Biochemist: The starting design is a 76-residue minibinder: MTNSEKKAYLEDLIKVLETQESMDDKIAALGSLPPIVRAGQKQFQAALDIQAKVVDEQLAEAKAKLAALGDTEADN

Its target is a WXG100 family type VII secretion target from Nocardioides, possibly one domain of the protein: MTLQAELAALDRASQQIGQIRAGLVDEHTTLKTQVDDLLDARWSGEAAEQFRTAWTQWCQGMSDVLSGLGLESAAIAATRAELAGTDRDRADAAQALHQRLTDRLG

Predicted starting complex, target first:
Amino acid sequence: MTLQAELAALDRASQQIGQIRAGLVDEHTTLKTQVDDLLDARWSGEAAEQFRTAWTQWCQGMSDVLSGLGLESAAIAATRAELAGTDRDRADAAQALHQRLTDRLG
Amino acid sequence: MTNSEKKAYLEDLIKVLETQESMDDKIAALGSLPPIVRAGQKQFQAALDIQAKVVDEQLAEAKAKLAALGDTEADN
């Protein structure tokens, strides 16, 4: 796999993670609106209170998942930057060698 | 509450509970992603287990109540 193919694969992975995160955010927002509507005026009693308790914990867990996706995206960006920097170092070394060889032959 | 209003409430509750299950399935599918996302999923797992039990019980009850209302409305 070429360097450009590796960088492109990292970019695709970052984009895929972003799309997954955005979709989860959208669905969670919609679900929360629906849950709040039910619990505010329409659903009451012991079952509703058990659901509310579990729902609160679920929302905290969702926040943790979304944070984890954000951390993964940042890790991919760091890997991409490191790989791109290493390529520049290799290019600089090759040019320096080429210049030394040109000087000897010239 | 009229039977029509009870039906609308039960349909909305079922939709919310089914949407919750769909999101849980999507979160479980993240287990094929890198370990950092799976670590976040593990922190979520205890909440998923508790919520899934409540959702299963309430979904079954809501569907039974909705079916009973359908029979009553058909007689009416």

How does the binder sit?

Structural biologist: The structures and binding outcomes here all come from a prediction model, not from measurement. The binder lays two helices along a largely helical, hydrophobic face. Its first helix runs from target R42 and W43 past L31 to L24 and E27. The connecting loop lies by target E72, and the second helix returns across target V65, W58 and F51.

Biochemist: What does L13F do in the first trial?

Structural biologist: Binder L13, in the first helix, rests against target W43. The predicted effect is strongly negative, and the variant has no reliable placement on the target. Phenylalanine is also hydrophobic, so its larger, rigid ring is the likely problem.

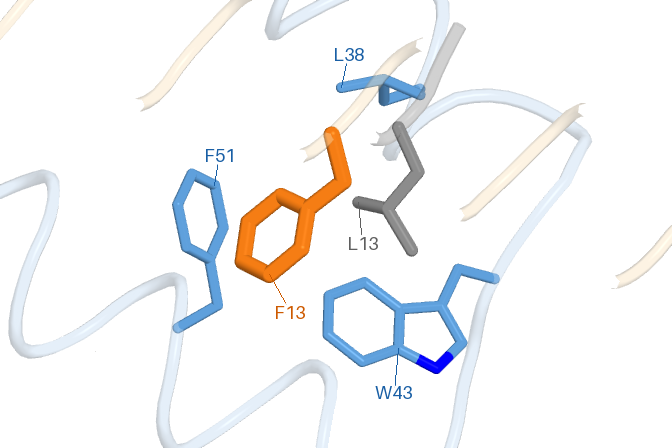
L13F near target L38, W43 and F51, with the old side chain gray, the new one orange and target residues blue. The close-ups each come from a single predicted structure, whose polar contacts are dashed; the text counts only contacts that most of the models share.

Biochemist: And L17V, a turn further along?

Structural biologist: Binder L17 touches target F51. The edit is predicted to weaken binding greatly, leaving no dependable pose. Valine is shorter and less comfortable in a helix, and either could matter.

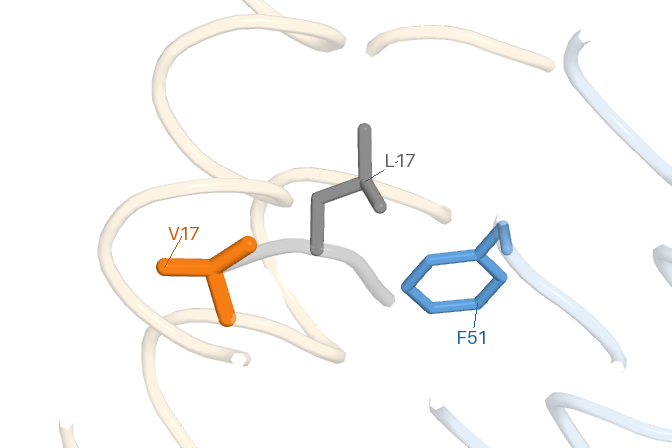
L17V beside target F51.

Biochemist: What about removing a charge with D12L?

Structural biologist: Binder D12, in the first helix, forms a salt bridge with target R42. The modelled interface deteriorates sharply, and the binder's position becomes uncertain. Leucine cannot pair with arginine's charge, which may contribute.

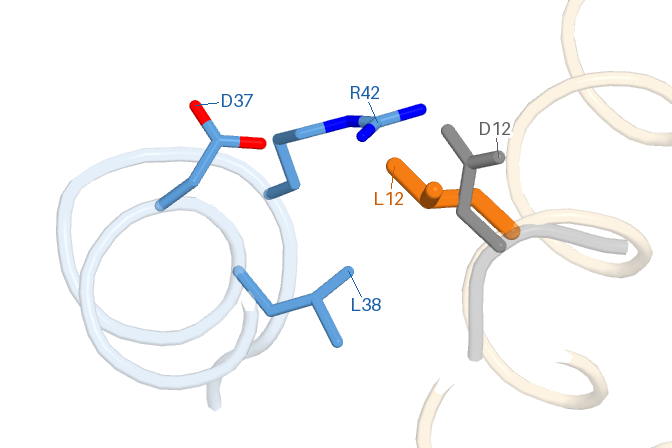
D12L overlaid on the earlier pose, near target D37, L38 and R42.

Biochemist: How does K26M fare?

Structural biologist: Binder K26, late in the first helix, lies against target L24 and pairs with E27. Predicted affinity decreases steeply, with no trustworthy arrangement of the chains. Methionine keeps a long nonpolar stem, so the missing positive charge is the likelier cause.

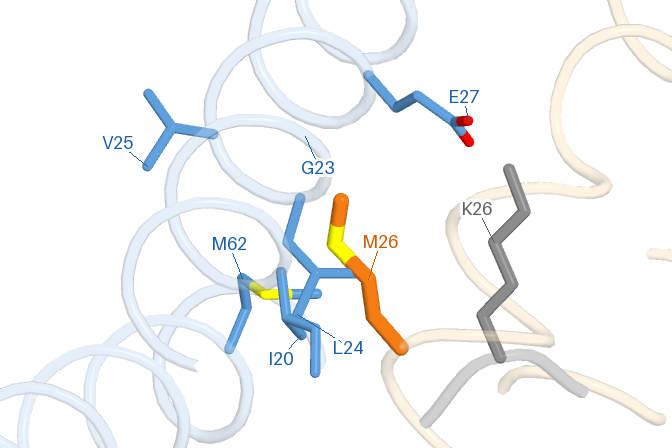
K26M overlaid on the earlier pose, near target L24 and E27.

Biochemist: Q20N keeps the amide on a shorter side chain. What happens?

Structural biologist: Binder Q20 reaches from the first helix to target L31, W55 and W58. The modelled interaction gets much weaker, and no clear binding mode emerges. Glutamine's extra methylene may be needed to reach those side chains.

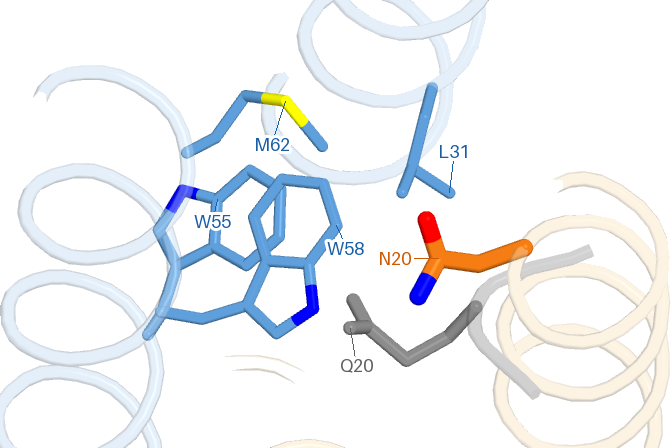
Q20N among target L31, W55, W58 and M62.

Biochemist: And Q51D, on the second helix?

Structural biologist: Binder Q51 contacts target A54 and W58. This edit is predicted to weaken binding severely, and the complex is too uncertain to read. A short, charged side chain probably suits this nonpolar patch poorly, since shedding its water is costly.

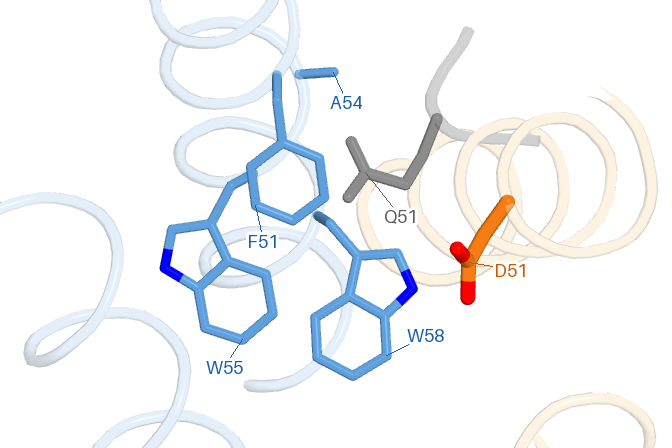
Q51D overlaid on the earlier pose, near target F51, A54 and W58.

Biochemist: What comes of T19K?

Structural biologist: Binder T19, in the first helix, touches target L31. Predicted affinity is essentially unchanged, so the starting design remains the running best. The lysine keeps target L31 and adds T30, while binder I27 picks up target W58 and binder F44 picks up target M62. Perhaps the position is exposed enough for the charge to stay in water.

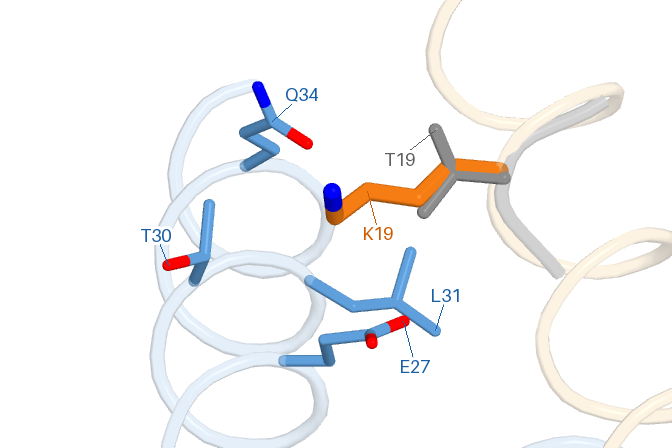
T19K beside target E27, T30, L31 and Q34.

Biochemist: What does P34E do in the connecting loop?

Structural biologist: Binder P34 sits against target E72. The modelled interface deteriorates greatly, with no convincing pose. Glutamate could repel target E72, and losing proline's rigidity could loosen the turn.

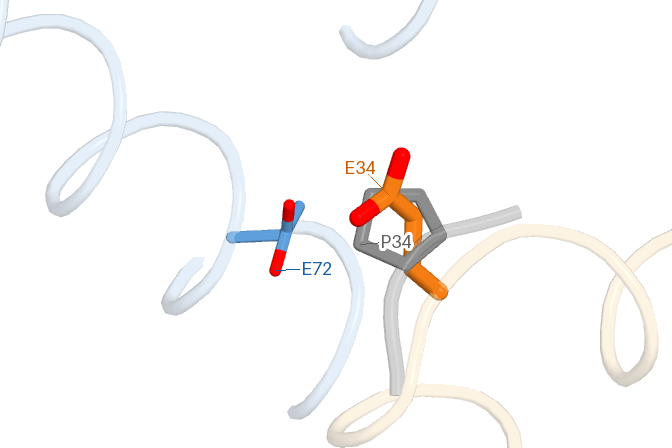
P34E beside target E72.

Biochemist: Back at binder position 20, what about Q20D?

Structural biologist: The glutamine again starts against target L31, W55 and W58. The predicted effect is heavily negative, and new contacts cannot be assigned. Aspartate and asparagine are both shorter than glutamine, suggesting that lost reach matters with or without a charge.

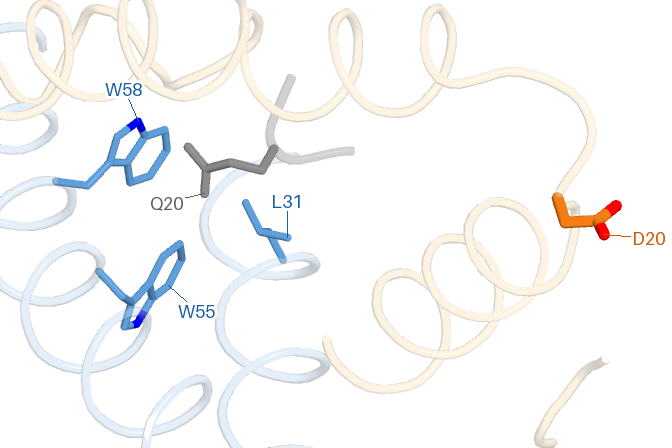
Q20D overlaid on the earlier pose, near target L31, W55 and W58.

Biochemist: And Q58E?

Structural biologist: Binder Q58, in the second helix, touches target W43. Predicted affinity increases, making this the running best. The glutamate retains target W43 and adds A47. Elsewhere, binder L17, Q20 and V37 gain target W43, F51 and G68 respectively, while binder Q51 leaves target W58. No new salt bridge appears, so a small reseating of the helices may explain the gain.

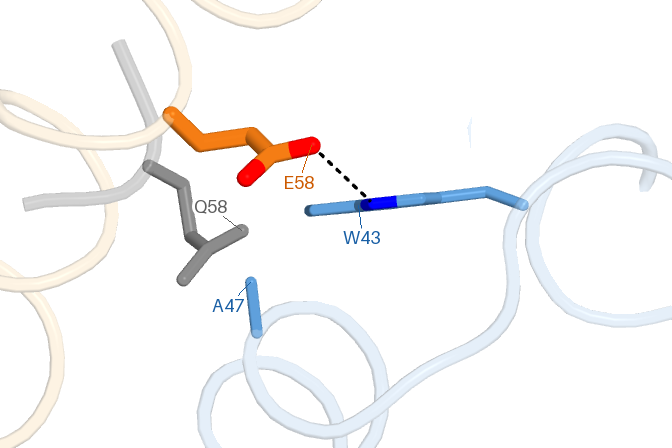
Q58E beside target W43 and A47.

Biochemist: With Q58E carried forward, what does F44L do?

Structural biologist: Binder F44, in the second helix, now lies over target W58, G61 and M62. The modelled interaction gets stronger, and F44L joins the running best. Leucine keeps the same partners. Binder D24 settles against target W58, and binder M23 trades target L31 for L24. The smaller side chain may let the neighbouring helix fit more closely.

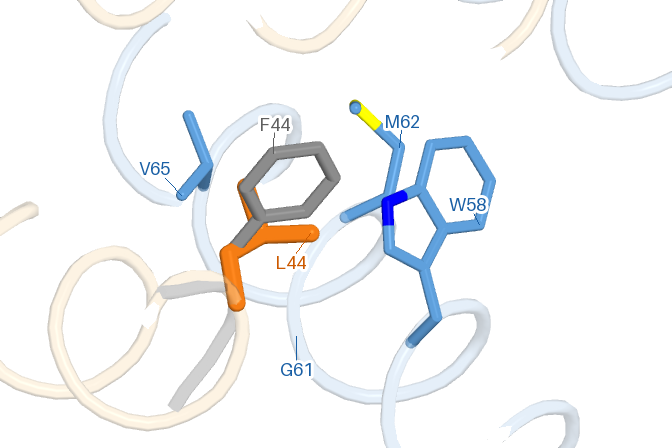
F44L among target W58, G61, M62 and V65.

Biochemist: How does Y9R fare on that background?

Structural biologist: Binder Y9, early in the first helix, meets target L38, R42 and W43. Predicted affinity decreases drastically, and the binder cannot be placed with confidence. Arginine probably costs aromatic packing while bringing a like charge near target R42.

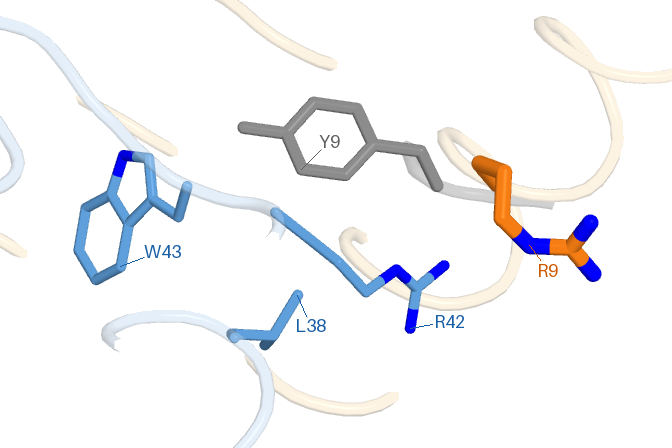
Y9R overlaid on the earlier pose, near target L38, R42 and W43.

Biochemist: What about V54T?

Structural biologist: In the running best, binder V54 on the second helix touches target A47 and Q50. The modelled interaction gets far weaker. The pose shifts, and threonine meets target A54 instead. Binder L13 and Q20 gain contacts while binder V16 and L17 lose some. Threonine has nearly valine's shape, so its polar hydroxyl is the likely cause.

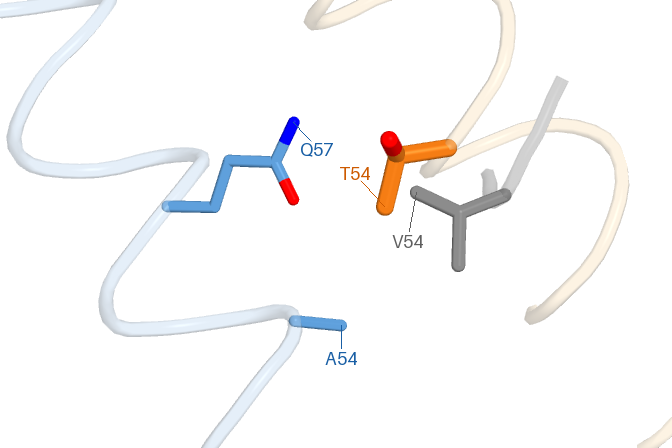
V54T near target A54 and Q57, with the earlier binder overlaid on the variant's pose.

Biochemist: And M23D?

Structural biologist: Binder M23 extends from the first helix among target L24, E27, H28, W58 and M62. The edit is predicted to weaken binding greatly, with no credible docking. Aspartate probably underfills this pocket and repels target E27.

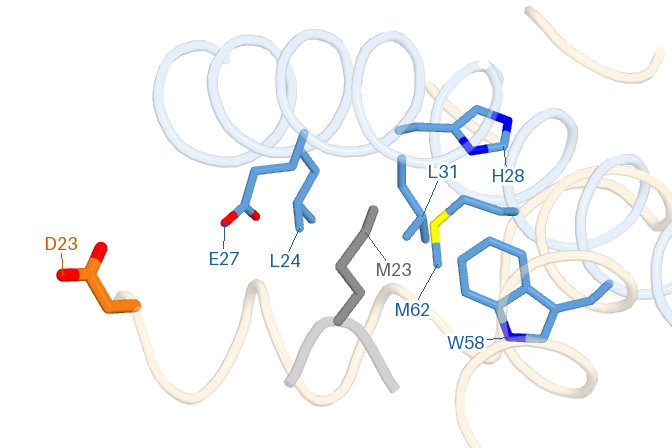
M23D overlaid on the earlier pose, near target L24, E27, H28, W58 and M62.

Biochemist: What happens when binder position 44 changes again, with L44V?

Structural biologist: Binder L44 covers target W58, G61 and M62. The modelled interface deteriorates severely. Valine loses those partners and only grazes target G68, and binder D24 loses its packing against target W58. Since leucine also beats phenylalanine, the site seems to prefer an intermediate size, with valine too short.

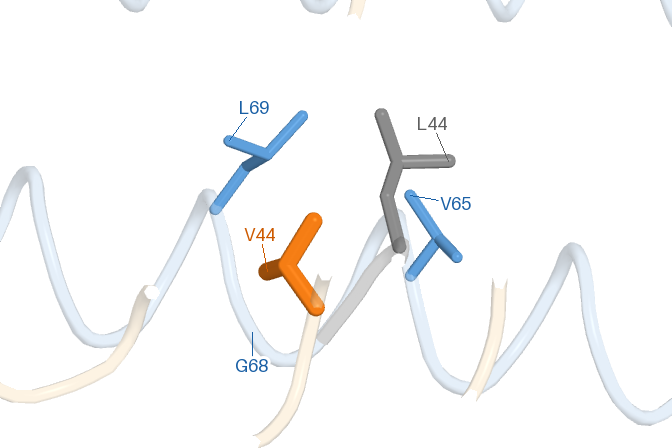
L44V near target V65, G68 and L69, with the earlier binder overlaid on the variant's pose.

Biochemist: What does L30Y do?

Structural biologist: Binder L30, near the end of the first helix, contacts target L69. The predicted effect is negative, and large. Tyrosine still touches that residue, but binder V37 loses it. Binder I27 swaps target V65 for L24, and binder Q43 loses target G61. The bulkier ring may push its neighbours out of place.

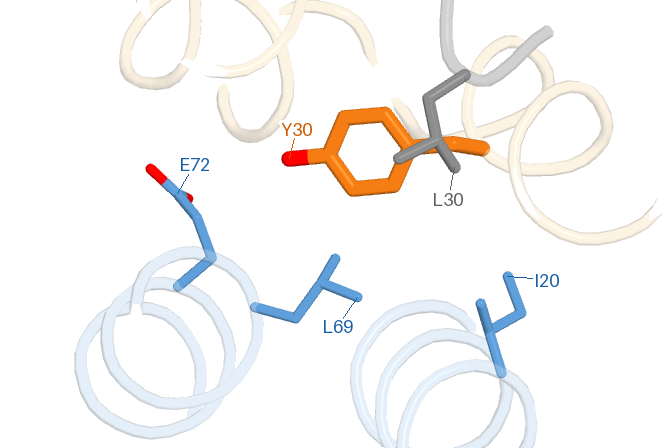
L30Y beside target I20, L69 and E72.

Biochemist: And D24M?

Structural biologist: Binder D24, in the first helix, rests on target W58 and hydrogen bonds to it. The modelled interface improves, and the edit is kept. Methionine contacts the same ring without the hydrogen bond. Farther away, binder M1 and L10 gain target W43, and binder Y9 hydrogen bonds to the backbone of target L38. Binder D12 loses its salt bridge, and binder V16 and L17 lose target L38 and W43 respectively. A flexible nonpolar side chain may suit tryptophan better than a charge does, though the distant adjustments could also contribute.

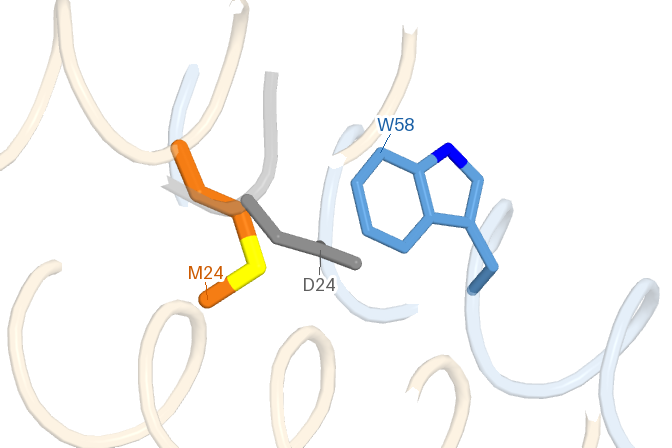
D24M beside target W58.

Biochemist: Which design is best overall?

Structural biologist: It is D24M/F44L/Q58E, with a confidently modelled interface and predicted binding far stronger than at the start: MTNSEKKAYLEDLIKVLETQESMMDKIAALGSLPPIVRAGQKQLQAALDIQAKVVDEELAEAKAKLAALGDTEADN

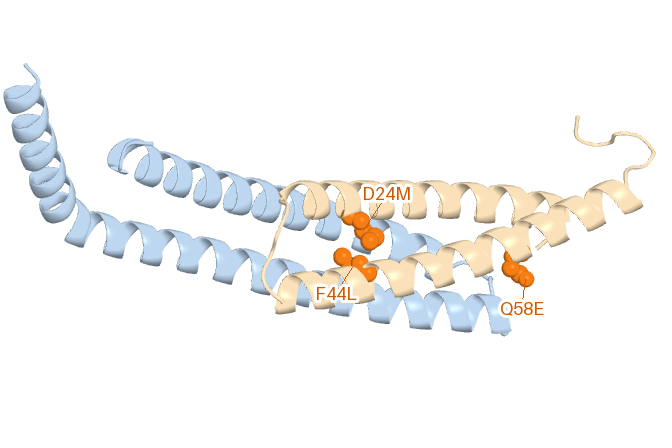
The final complex, with the target pale blue, the binder pale orange and the D24M/F44L/Q58E side chains as orange spheres.

Biochemist: So what does this target want from a binder?

Structural biologist: The predictions favor a long, closely fitted hydrophobic stripe. At its centre, around target W58 and M62, they favor methionine at binder positions 23 and 24, leucine at 44, and glutamine at 20 and 51. Toward target L38, W43, A47 and F51, they favor an aromatic Y9, leucines at 13 and 17, a nonpolar V54 and glutamate at 58 on the binder. At the other end, they favor binder L30 against target I20 and L69, with binder P34 in the turn. A positive charge at binder 26 appears useful opposite target E27. Aspartate is preferred to leucine at binder 12, although the best design lacks its salt bridge, so that pairing may not be the whole reason.

They disfavor aromatic rings at binder 13 and 30, shorter side chains at 17 and 20, and valine at 44. They also disfavor aspartate at binder 20, 23 or 51, threonine at 54, and like charges facing target R42 or E72. Hydrophobicity alone appears insufficient, because size and shape also have to match each patch.